Interviewer: The target is the MPN domain of UPF0758 protein CBUD_1789 from Coxiella burnetii: QLGCTQDAQQLLYAQLRHHESEVFACLFLDNRHRIIQFEKLFYGSINQASVHPREIIKRALYHNSAALIVAHNHPSGVPDPSQADRAATTHLKEALALIDVRLLDHIIIGDRNSFSFAESGLL

The starting antibody Fv, numbered sequentially along each chain, is: VH: QITLKESGPTLVKPTQTLTLTCTFSGFSLSDEYVLASWIRQPPGKALEWLASIVNPKFILNNPSLKSRLTVTKDTSKNQVVLTMTNMDPVDTATYYCARDSSKYKDSDDSYIWGQGTLVTVSS VL: DIQMTQSPSSLSTSVGDRVTITCRASQDIGNDVAWYQQKPGKAPKLLIYAASKLLSGVASRFSGSGSGTDFTFTISSLQPEDVATYFCQQDKTTPVTFGQGTKLEIK

Computed backbone of the complex, before any changes:
């Protein structure tokens, strides 16, 4: 995940900032961290009940992913993670580890800026 | 006023490589929130998305065309360049570039397309 | 890939009539639908994004609705300048895909 966070934030900001409700999306990456695919997977409030690791795992395996970057937007414009965001991230990281897929980052998109779990030491 | 202009050859022979340039006026491509896309439209058919670029490391490609496409961004010339190898008559289409740079959902200058350039592939 | 199936393929109606065009996605795409207008020989123009949000400067006679797999685009009262091809686009999953279009004419 070295050097990729700023570049990922730019792409994800462009893709997610216009949504008026929360949208959870995945960048599926290969062994060299190049993008295989981008998918928006879940719509509505983001928490452990709405972020479904089994669905993310199905897509990761379909794409033969080695790693993921995940993201969602905060329609409020404030990118700071909620407690629910942190719990969902931990849960997803543990699930992906079981199938040897690395969660490289979780990026939260606000109005003017974004938050990186990895850069903040929360991953 | 922001405008986009596609330029390049209008006639290409089968197997040749097409290079198209999109030149942006009225703003700078060094803006971090600018997503540039290439889309084509074969005569009488649906639009087909080819690729989108924010930065050199993060490029989204249509998977069906990925092996044939290269997209680059030259901020010093305010240009985005599409290169497409091994052209075939089925690739005859109007090629458009487009820009999505909205930081806010209600900005009408965030969704601007060029006029397009027809590229004919024939022997 | 997510297929966008549009209906009808063409439509001929009178000025002042209500026009309805539908778009069906091959899978649930939330509200990640945009609607475009393309006049002959011109680039597409975005009218509606997020299924129902009118882009600034677009006439209020245009509207969109729907979520999940079924989406509707409506012109409340057709005007002569609305003669064009209209198509939907999904942006849930790459590749971004478009409907085949509905050619709208005035009889």
């Amino acid at each position: 995940q070295l050097g990729c966070t700023q570049d990922a934030q730019q792409l994800l900001y462009a893709q997610l900032r216009h949504h008026e409700s929360e949208v959870f999306a995945c960048l599926f990456l290969d062994n060299r961290h190049r993008i295989i695919q981008f998918e928006k997977l879940f719509y509505g409030s983001i928490n452990q009940a709405s972020v479904h690791p089994r669905e993310i795992i199905k897509r990761a395996l379909y794409h033969n992913s080695a790693a993921l970057i995940v993201a969602h937007n905060h329609p409020s414009g404030v990118p700071d993670p909620s407690q629910a965001d942190r719990a969902a991230t931990t849960h997803l990281k543990e699930a992906l580890a079981l199938i040897d897929v690395r969660l490289l980052d979780h990026i939260i998109i606000g109005d003017r800026n974004s938050f990186s779990f990895a850069e903040s030491g929360l991953l | 006023q922001i405008t986009l202009k596609e330029s390049g050859p209008t006639l290409v022979k089968p197997t040749q490589t097409l290079t198209l340039t999109c030149t942006f006026s009225g703003f700078s491509l060094s803006d971090e929130y600018v997503l540039a896309s290439w889309i084509r439209q074969p005569p009488g058919k649906a639009l087909e998305w080819l690729a989108s670029i924010v930065n050199p490391k993060f490029i989204l490609n249509n998977p069906s065309l990925k092996s044939r496409l290269t997209v680059t961004k030259d901020t010093s010339k305010n240009q985005v360049v599409l290169t497409m190898t091994n052209m075939d008559p089925v690739d005859t289409a109007t090629y458009y570039c487009a820009r999505d740079s909205s930081k806010y959902k209600d900005s009408d200058d965030s969704y601007i397309w060029g006029q397009g350039t027809l590229v004919t592939v024939s022997s | 890939d997510i297929q966008m199936t549009q209906s009808p393929s063409s439509l001929s109606t009178s000025v002042g009539d209500r026009v309805t065009i539908t778009c069906r996605a091959s899978q649930d795409i939330g509200n990640d639908v945009a609607w475009y207008q393309q006049k002959p020989g011109k680039a597409p123009k975005l009218l509606i994004y997020a299924a129902s949000k009118l882009l600034s400067g677009v006439a209020s006679r245009f509207s969109g609705s729907g979520s999940g797999t079924d989406f509707t685009f409506t012109i409340s009262s057709l005007q002569p300048e609305d003669v064009a091809t209209y198509f939907c686009q999904q942006d849930k999953t790459t590749p971004v895909t478009f409907g085949q279009g509905t050619k709208l004419e005035i009889k």

Designer: However plausible they look, all the structures and binding effects here are computed, not measured.

Interviewer: With H: and L: marking the binder's heavy and light chains, and target residues unprefixed, the first round puts aspartate in place of H:Lys57, which forms a salt bridge with Asp7. What's the binding outcome?

Designer: A predicted reduction, so the starting design remains our baseline. H:Asp57 lies against Gly3 instead, and nearby H:Asn55 loses its hydrogen bond to Gln10. An attraction to Asp7 has probably become a repulsion.

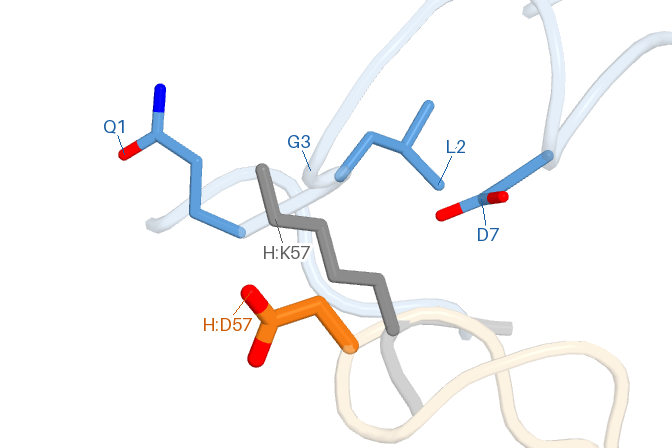
Aspartate in place of H:Lys57, near Gly3 and Asp7, with the old side chain gray, the new one orange and target residues blue. Here and below, any dashes link polar atoms that lie close in one sampled model; some don't hold up in repeat predictions, and the text doesn't count them.

Interviewer: How would binding shift with glutamine in place of H:Lys103, which only grazes Tyr13 and Asp111?

Designer: It is predicted to hold steady, and the lysine stays. The glutamine just brushes Arg17, so neither side chain seems engaged enough to matter.

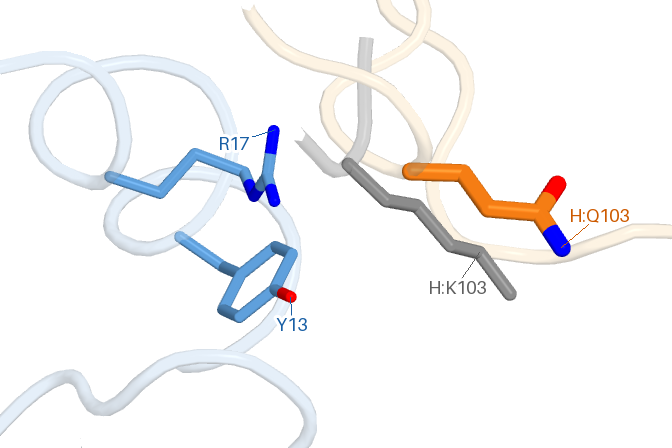
Glutamine in place of H:Lys103, with Tyr13 and Arg17.

Interviewer: L:Thr94, in CDR-L3, hydrogen-bonds to Gln37 through its backbone, and to the Phe38 backbone through both backbone and side chain. What would you expect from serine in its place?

Designer: Expect much weaker binding, so we keep threonine. No reliable bound arrangement emerges, leaving no contacts to explain the drop. Serine retains the hydroxyl but lacks the methyl, so perhaps some nonpolar bulk helps seat this loop against the target's strand.

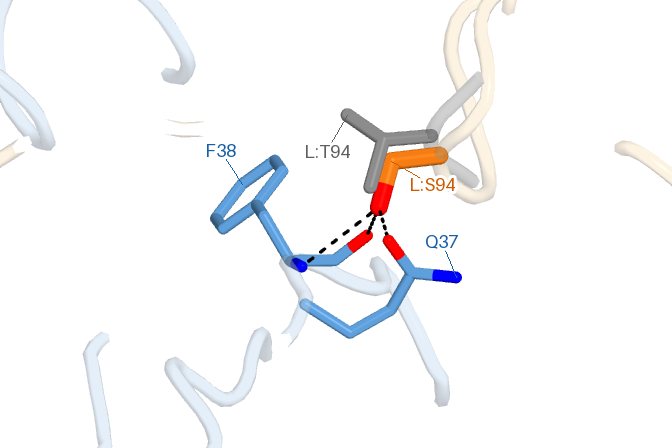
Serine in place of L:Thr94, with Gln37 and Phe38.

Interviewer: What's the outcome of histidine in place of L:Gly30, a CDR-L1 residue that hardly reaches Tyr43?

Designer: A large predicted improvement, and this becomes the baseline. L:His30 rests against Tyr43, while elsewhere H:Phe58 gains contact with Ile69 and L:Lys92 stops packing against Lys40. Glycine has no side chain, so the added ring probably helps by covering aromatic surface that was left exposed.

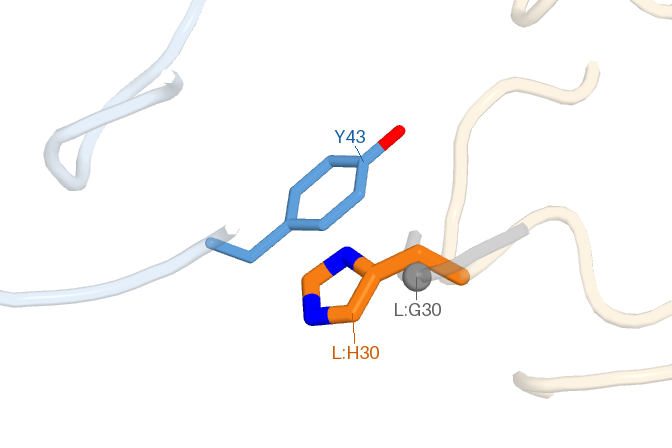
Histidine in place of L:Gly30, beside Tyr43.

Interviewer: Next come glycine in place of H:Tyr33, threonine in place of H:Asn55 and phenylalanine in place of L:Val96. The tyrosine lies against Gln10 and Tyr13, the asparagine hydrogen-bonds to Gln10 and the Asp7 backbone, and the valine has no lasting contact. How would binding shift?

Designer: It is predicted to strengthen, and all three carry forward. H:Gly33 only skims Gln10, H:Thr55 hydrogen-bonds to Asp7, and L:Phe96 reaches Gln15 and Phe38. H:Leu35 also meets Leu11, and L:Tyr49 meets His18. Filling space in CDR-L3 while trimming CDR-H1 may improve the fit, but no substitution can be credited alone.

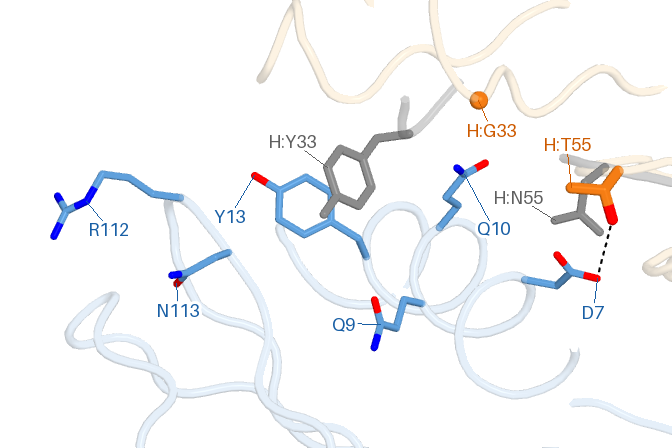
Threonine in place of H:Asn55 and glycine in place of H:Tyr33, with Asp7, Gln10 and Tyr13.

Interviewer: What would you expect from leucine in place of H:Ile59, glutamine in place of H:Ser102 and leucine in place of L:Thr94? The old residues respectively graze Ile35, lean on Tyr13, and hydrogen-bond to Gln37 and Phe38.

Designer: Expect roughly unchanged binding, so the baseline stands. H:Leu59 still grazes Ile35, and H:Gln102 contacts Gln10 and Tyr13. L:Leu94 loses the hydroxyl's bonds but keeps both backbone bonds and packs against Gln37 and Phe38. That suggests bulk matters more than the hydroxyl here, although the other substitutions could mask a cost.

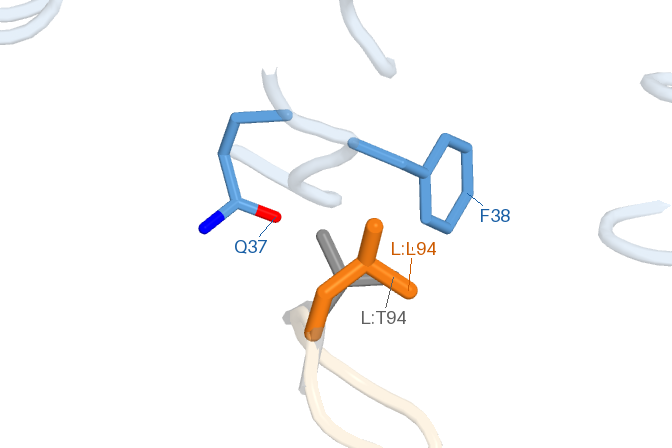
Leucine in place of L:Thr94, with Gln37 and Phe38.

Interviewer: What's the outcome of glycine in place of H:Ser102, the CDR-H3 residue against Tyr13?

Designer: No meaningful predicted shift, and serine stays. The backbones of H:Gly102 and H:Lys103 bond to Arg17, while H:Asp100 loses its salt bridge to that arginine. The gains and losses may cancel.

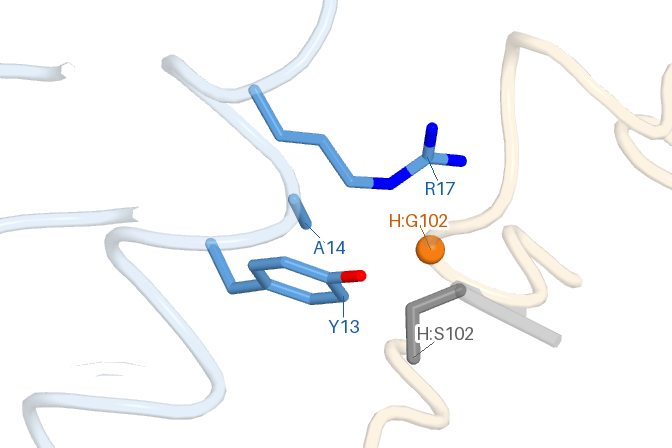
Glycine in place of H:Ser102, with Tyr13, Ala14 and Arg17.

Interviewer: Take serine in place of H:Phe58, valine in place of H:Ile59 and histidine in place of L:Asp32. The phenylalanine covers Asp7, Ala8, Leu11, Leu27 and Ile35, and the isoleucine brushes Ile35. The aspartate hydrogen-bonds to His19 and Tyr43 and pairs with Lys40. How would binding shift?

Designer: It is predicted to weaken, so none is kept. H:Ser58 reaches only Asp7 and Leu11, and H:Val59 remains marginal. L:His32 touches Val23 and Lys40 without the hydrogen bonds or salt bridge. Uncovering the hydrophobic patch, breaking the polar network, or both could be responsible.

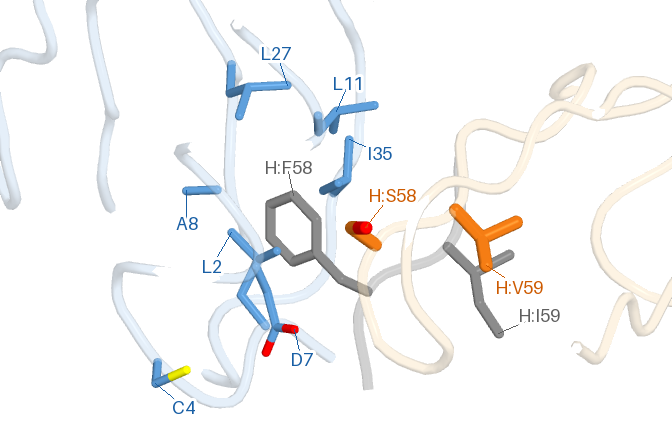
Serine in place of H:Phe58 and valine in place of H:Ile59, with Asp7, Ala8, Leu11, Leu27 and Ile35.

Interviewer: What would you expect from glutamate in place of H:Asp31, lysine in place of H:Glu32, methionine in place of H:Phe58 and lysine in place of H:Tyr104? In the baseline, only the phenylalanine has steady contacts, on that same patch.

Designer: Expect slightly stronger binding, and all four enter the baseline. H:Met58 holds the patch except for Leu27. H:Lys32 lies against Gln10, which gains a bond from the H:Gly33 backbone. H:Glu31 stays unengaged, and H:Lys104 skims Arg17. Methionine seems an adequate hydrophobic replacement, and the Gln10 contacts may help, but their effects can't be separated.

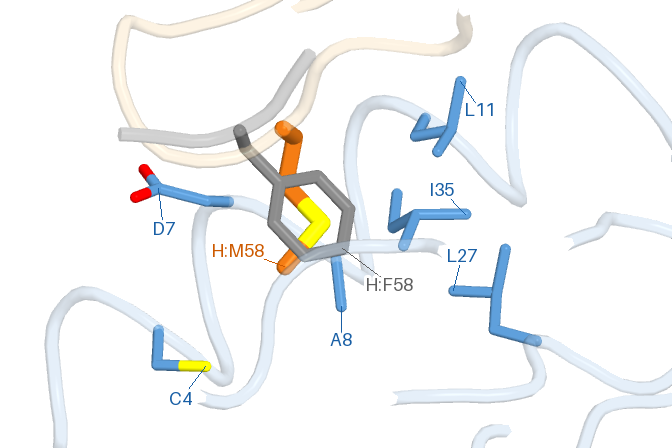
Methionine in place of H:Phe58, with Asp7, Ala8, Leu11, Leu27 and Ile35.

Interviewer: Now try tryptophan in place of H:Lys32 and threonine in place of H:Gly33, both at Gln10. Add aspartate in place of H:Lys104, near Arg17, and tyrosine in place of L:Asp32, the partner of His19, Lys40 and Tyr43. What's the outcome?

Designer: A large predicted reduction, and the set is dropped. The modelled complex is too uncertain to assign contacts. Losing the L:Asp32 network is a plausible cause, as is crowding near Gln10, but neither is isolated.

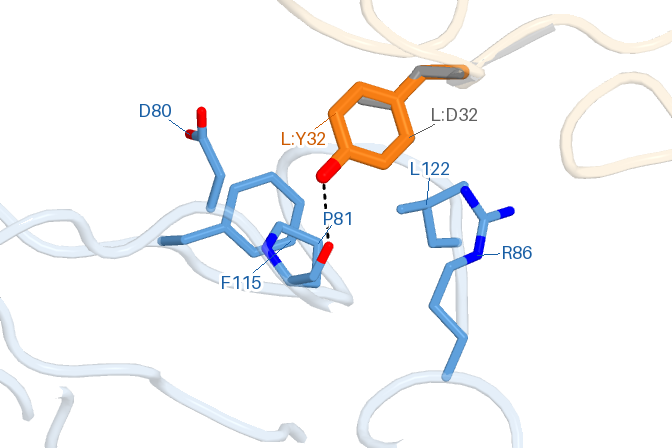
Tyrosine in place of L:Asp32, with the old binder overlaid on the new pose and Asp80, Pro81, Arg86, Phe115 and Leu122 drawn.

Interviewer: How would binding shift with threonine in place of H:Lys104, which scarcely meets Arg17?

Designer: It would probably not shift, by the prediction, so lysine stays. H:Thr104 packs against Arg17, but H:Met58 loses Leu11. Closer contact at one spot need not improve the whole interface.

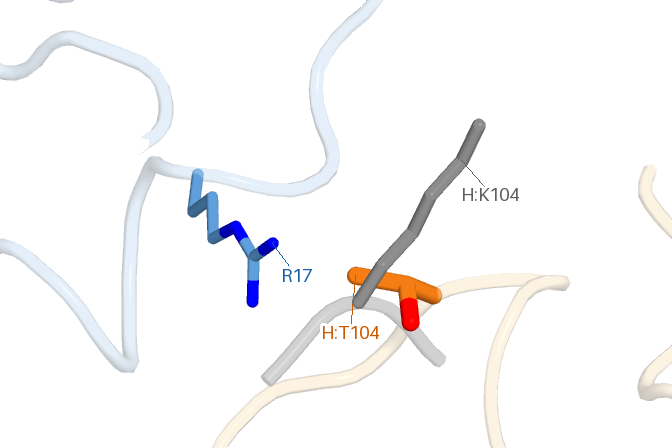
Threonine in place of H:Lys104, beside Arg17.

Interviewer: What would you expect from glutamate in place of L:Asp91, which holds Lys40 by a salt bridge and a backbone hydrogen bond?

Designer: Expect about the same binding, with no change of baseline. The backbone bond survives, the salt bridge goes, and L:Lys92 now packs against Lys40. The bridge may be dispensable because L:Asp32 also pairs with Lys40.

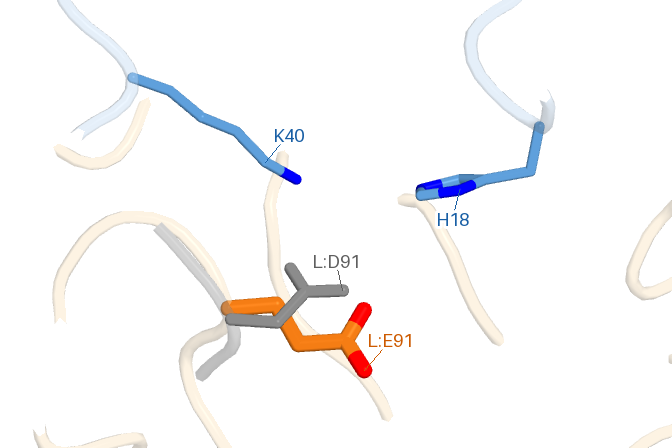
Glutamate in place of L:Asp91, with His18 and Lys40.

Interviewer: What's the outcome of glycine in place of H:Ser102, leucine in place of L:Val33 and tryptophan in place of L:Phe96? The serine's backbone now bonds to Arg17, the valine has no stable contact, and the phenylalanine meets Phe38.

Designer: No meaningful computed shift, so none carries forward. H:Gly102 makes only glancing contacts, L:Leu33 stays unengaged, and L:Trp96 lies against Gln15 instead of Phe38. A new salt bridge from H:Lys104 to Asp111 may offset the losses.

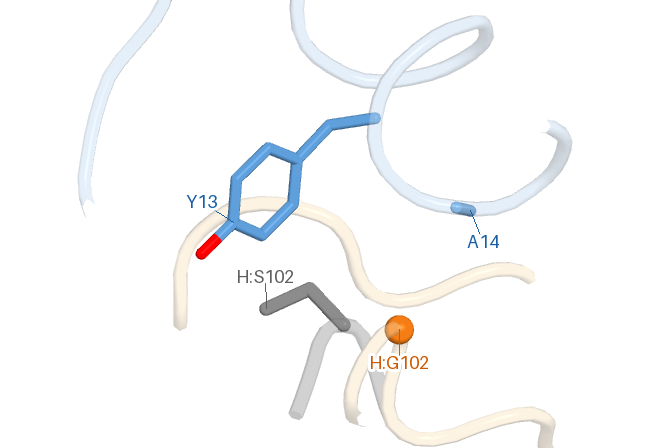
Glycine in place of H:Ser102, with Tyr13 and Ala14.

Interviewer: Consider aspartate in place of H:Lys103, tryptophan in place of L:His30, glutamine in place of L:Tyr49 and methionine in place of L:Phe96. Their current partners are Arg17, Tyr43, His18 and Phe38, respectively. How would binding shift?

Designer: Hardly at all, as modelled, and the baseline holds. L:Trp30 still covers Tyr43 and L:Gln49 still meets His18, while H:Asp103 and L:Met96 have no steady partners. Another ring can apparently serve at Tyr43, though the contacts don't explain why the losses cost so little.

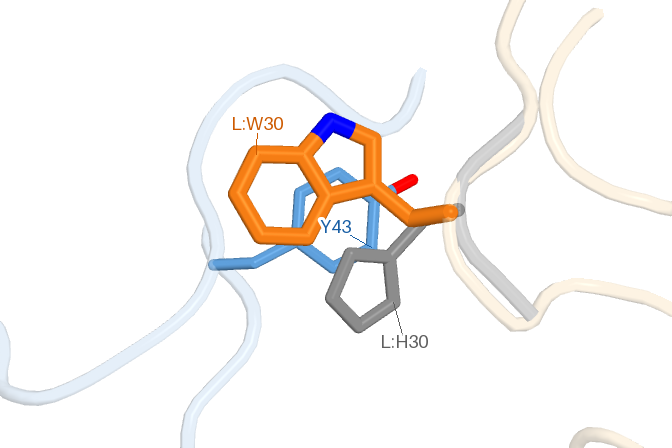
Tryptophan in place of L:His30, beside Tyr43.

Interviewer: What would you expect from glycine in place of each of H:Ser102, H:Tyr111 and L:Asn31? The serine has its backbone bond to Arg17, the tyrosine has no regular partner, and the asparagine just reaches His19.

Designer: Expect similar binding, so the baseline is unchanged. H:Gly102 brushes Ala14 and Arg17, and the other glycines make no lasting contact. H:Lys57 picks up Gln1 and Leu2, while H:Met58 loses Leu11. The removed side chains probably contribute little to the interface.

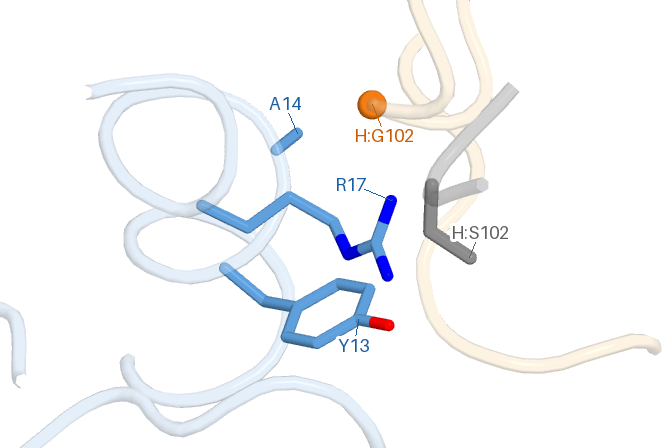
Glycine in place of H:Ser102, with Tyr13, Ala14 and Arg17.

Interviewer: What's the outcome of threonine in place of L:Lys53, which forms a salt bridge from CDR-L2 to Glu20?

Designer: No meaningful predicted shift, and lysine is retained. Threonine makes no lasting target contact, while H:Lys32 gains Tyr13 and a bond to the Arg112 backbone. The bridge probably adds little, as often happens when water can solvate both charges.

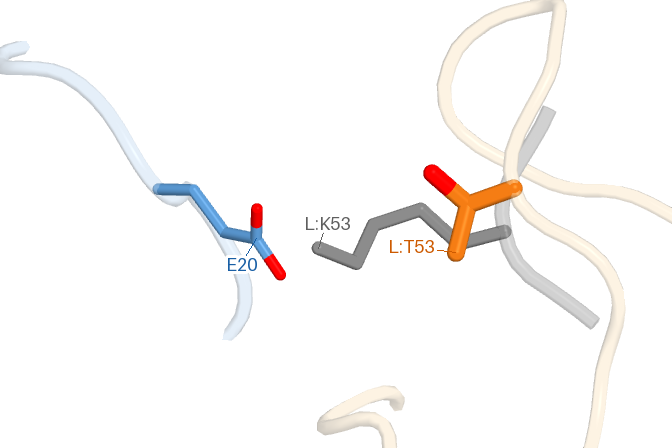
Threonine in place of L:Lys53, with Glu20.

Interviewer: Take glycine in place of H:Ser102, histidine in place of L:Asp91 and tyrosine in place of L:Phe96, which currently engage Arg17, Lys40 and Phe38, respectively. How would binding shift?

Designer: It is predicted to stay level, so none is adopted. H:Gly102 only skims Tyr13 and Arg17. L:His91 keeps the backbone bond to Lys40 without the salt bridge, and L:Tyr96 trades Phe38 for a hydrogen bond to Gln15. Like the glutamate earlier, this suggests that L:Asp91's salt bridge is optional.

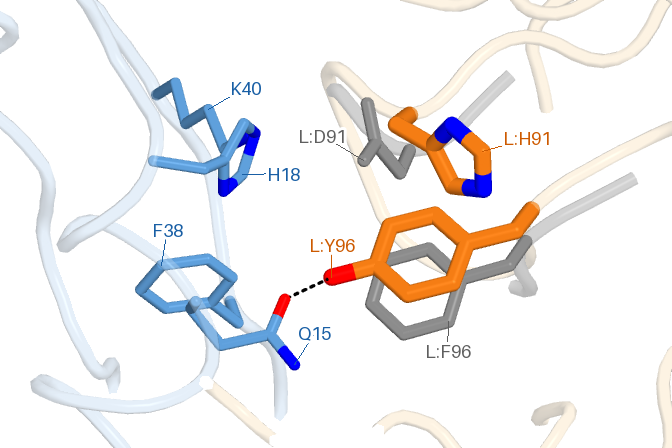
Histidine in place of L:Asp91 and tyrosine in place of L:Phe96, with Gln15, His18, Phe38 and Lys40.

Interviewer: What would you expect from lysine in place of H:Val54, a CDR-H2 residue resting against Gln10 and Leu11?

Designer: Expect roughly unchanged binding, and valine stays. H:Lys54 meets the same two residues, so the hydrocarbon stretch of its side chain may stand in for valine.

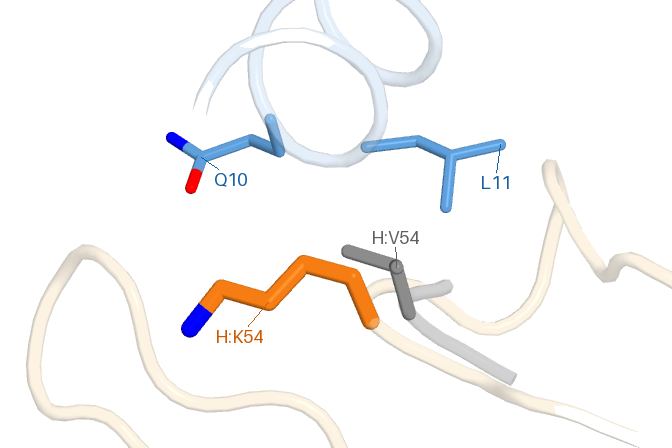
Lysine in place of H:Val54, with Gln10 and Leu11.

Interviewer: What's the outcome of glycine in place of H:Ser102 alone on this baseline, where the serine's backbone bonds to Arg17?

Designer: No meaningful computed shift, so serine remains. The glycine loses that bond and grazes Gln10 and Tyr13. H:Lys104 gains a salt bridge to Asp111, while H:Gly33 and H:Val54 lose Gln10. CDR-H3 seems able to exchange partners at little cost.

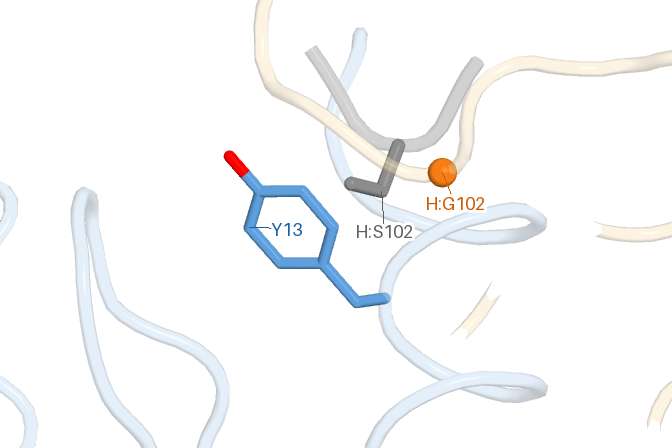
Glycine in place of H:Ser102, with Tyr13.

Interviewer: Which design comes out best overall?

Designer: The baseline from round nine, predicted to bind far better than the start, with a confidently modelled interface. It carries L:His30 from round four; H:Gly33, H:Thr55 and L:Phe96 from round five; and H:Glu31, H:Lys32, H:Met58 and H:Lys104 from round nine. Its sequence is: VH: QITLKESGPTLVKPTQTLTLTCTFSGFSLSEKGVLASWIRQPPGKALEWLASIVTPKMILNNPSLKSRLTVTKDTSKNQVVLTMTNMDPVDTATYYCARDSSKKKDSDDSYIWGQGTLVTVSS VL: DIQMTQSPSSLSTSVGDRVTITCRASQDIHNDVAWYQQKPGKAPKLLIYAASKLLSGVASRFSGSGSGTDFTFTISSLQPEDVATYFCQQDKTTPFTFGQGTKLEIK

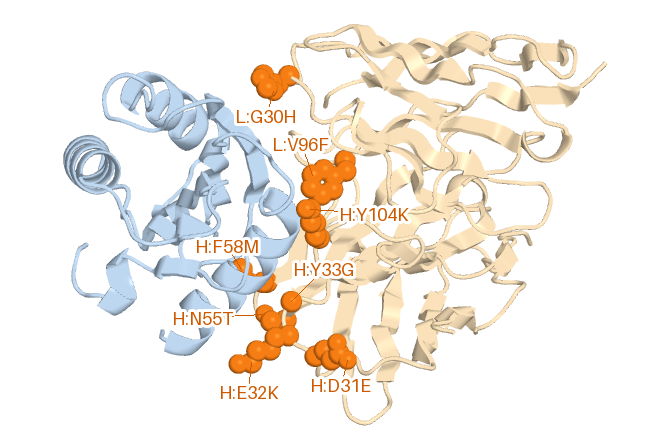
The whole final complex, with the target pale blue, the binder pale orange and side chains that differ from the start as orange spheres.

Interviewer: So what does this target want from a binder?

Designer: On the light chain, the predictions favor a ring against Tyr43. L:His30 gives the one large gain from a single substitution, and tryptophan seems tolerated there. They also favor keeping L:Asp32 among His19, Lys40 and Tyr43, though its replacements come only alongside other substitutions. CDR-L3 holds the strand from Gln37 to Lys40 through backbone bonds, apparently helped by the nonpolar bulk of L:Thr94. L:Phe96 adds contact with Phe38, but other large side chains appear acceptable.

On the heavy chain, they favor a large hydrophobic residue such as H:Met58 or H:Phe58 over Ala8, Leu11 and Ile35, with H:Lys32, H:Gly33 and H:Thr55 lining the helix at Gln10 and Asp7. The CDR-H3 positions tried are tolerant, and the salt bridges from L:Lys53 and L:Asp91 each look dispensable.

They disfavor aspartate in place of H:Lys57 near Asp7, serine in place of L:Thr94, and combinations that replace L:Asp32 with a ring while either shrinking H:Phe58 or adding bulk beside Gln10.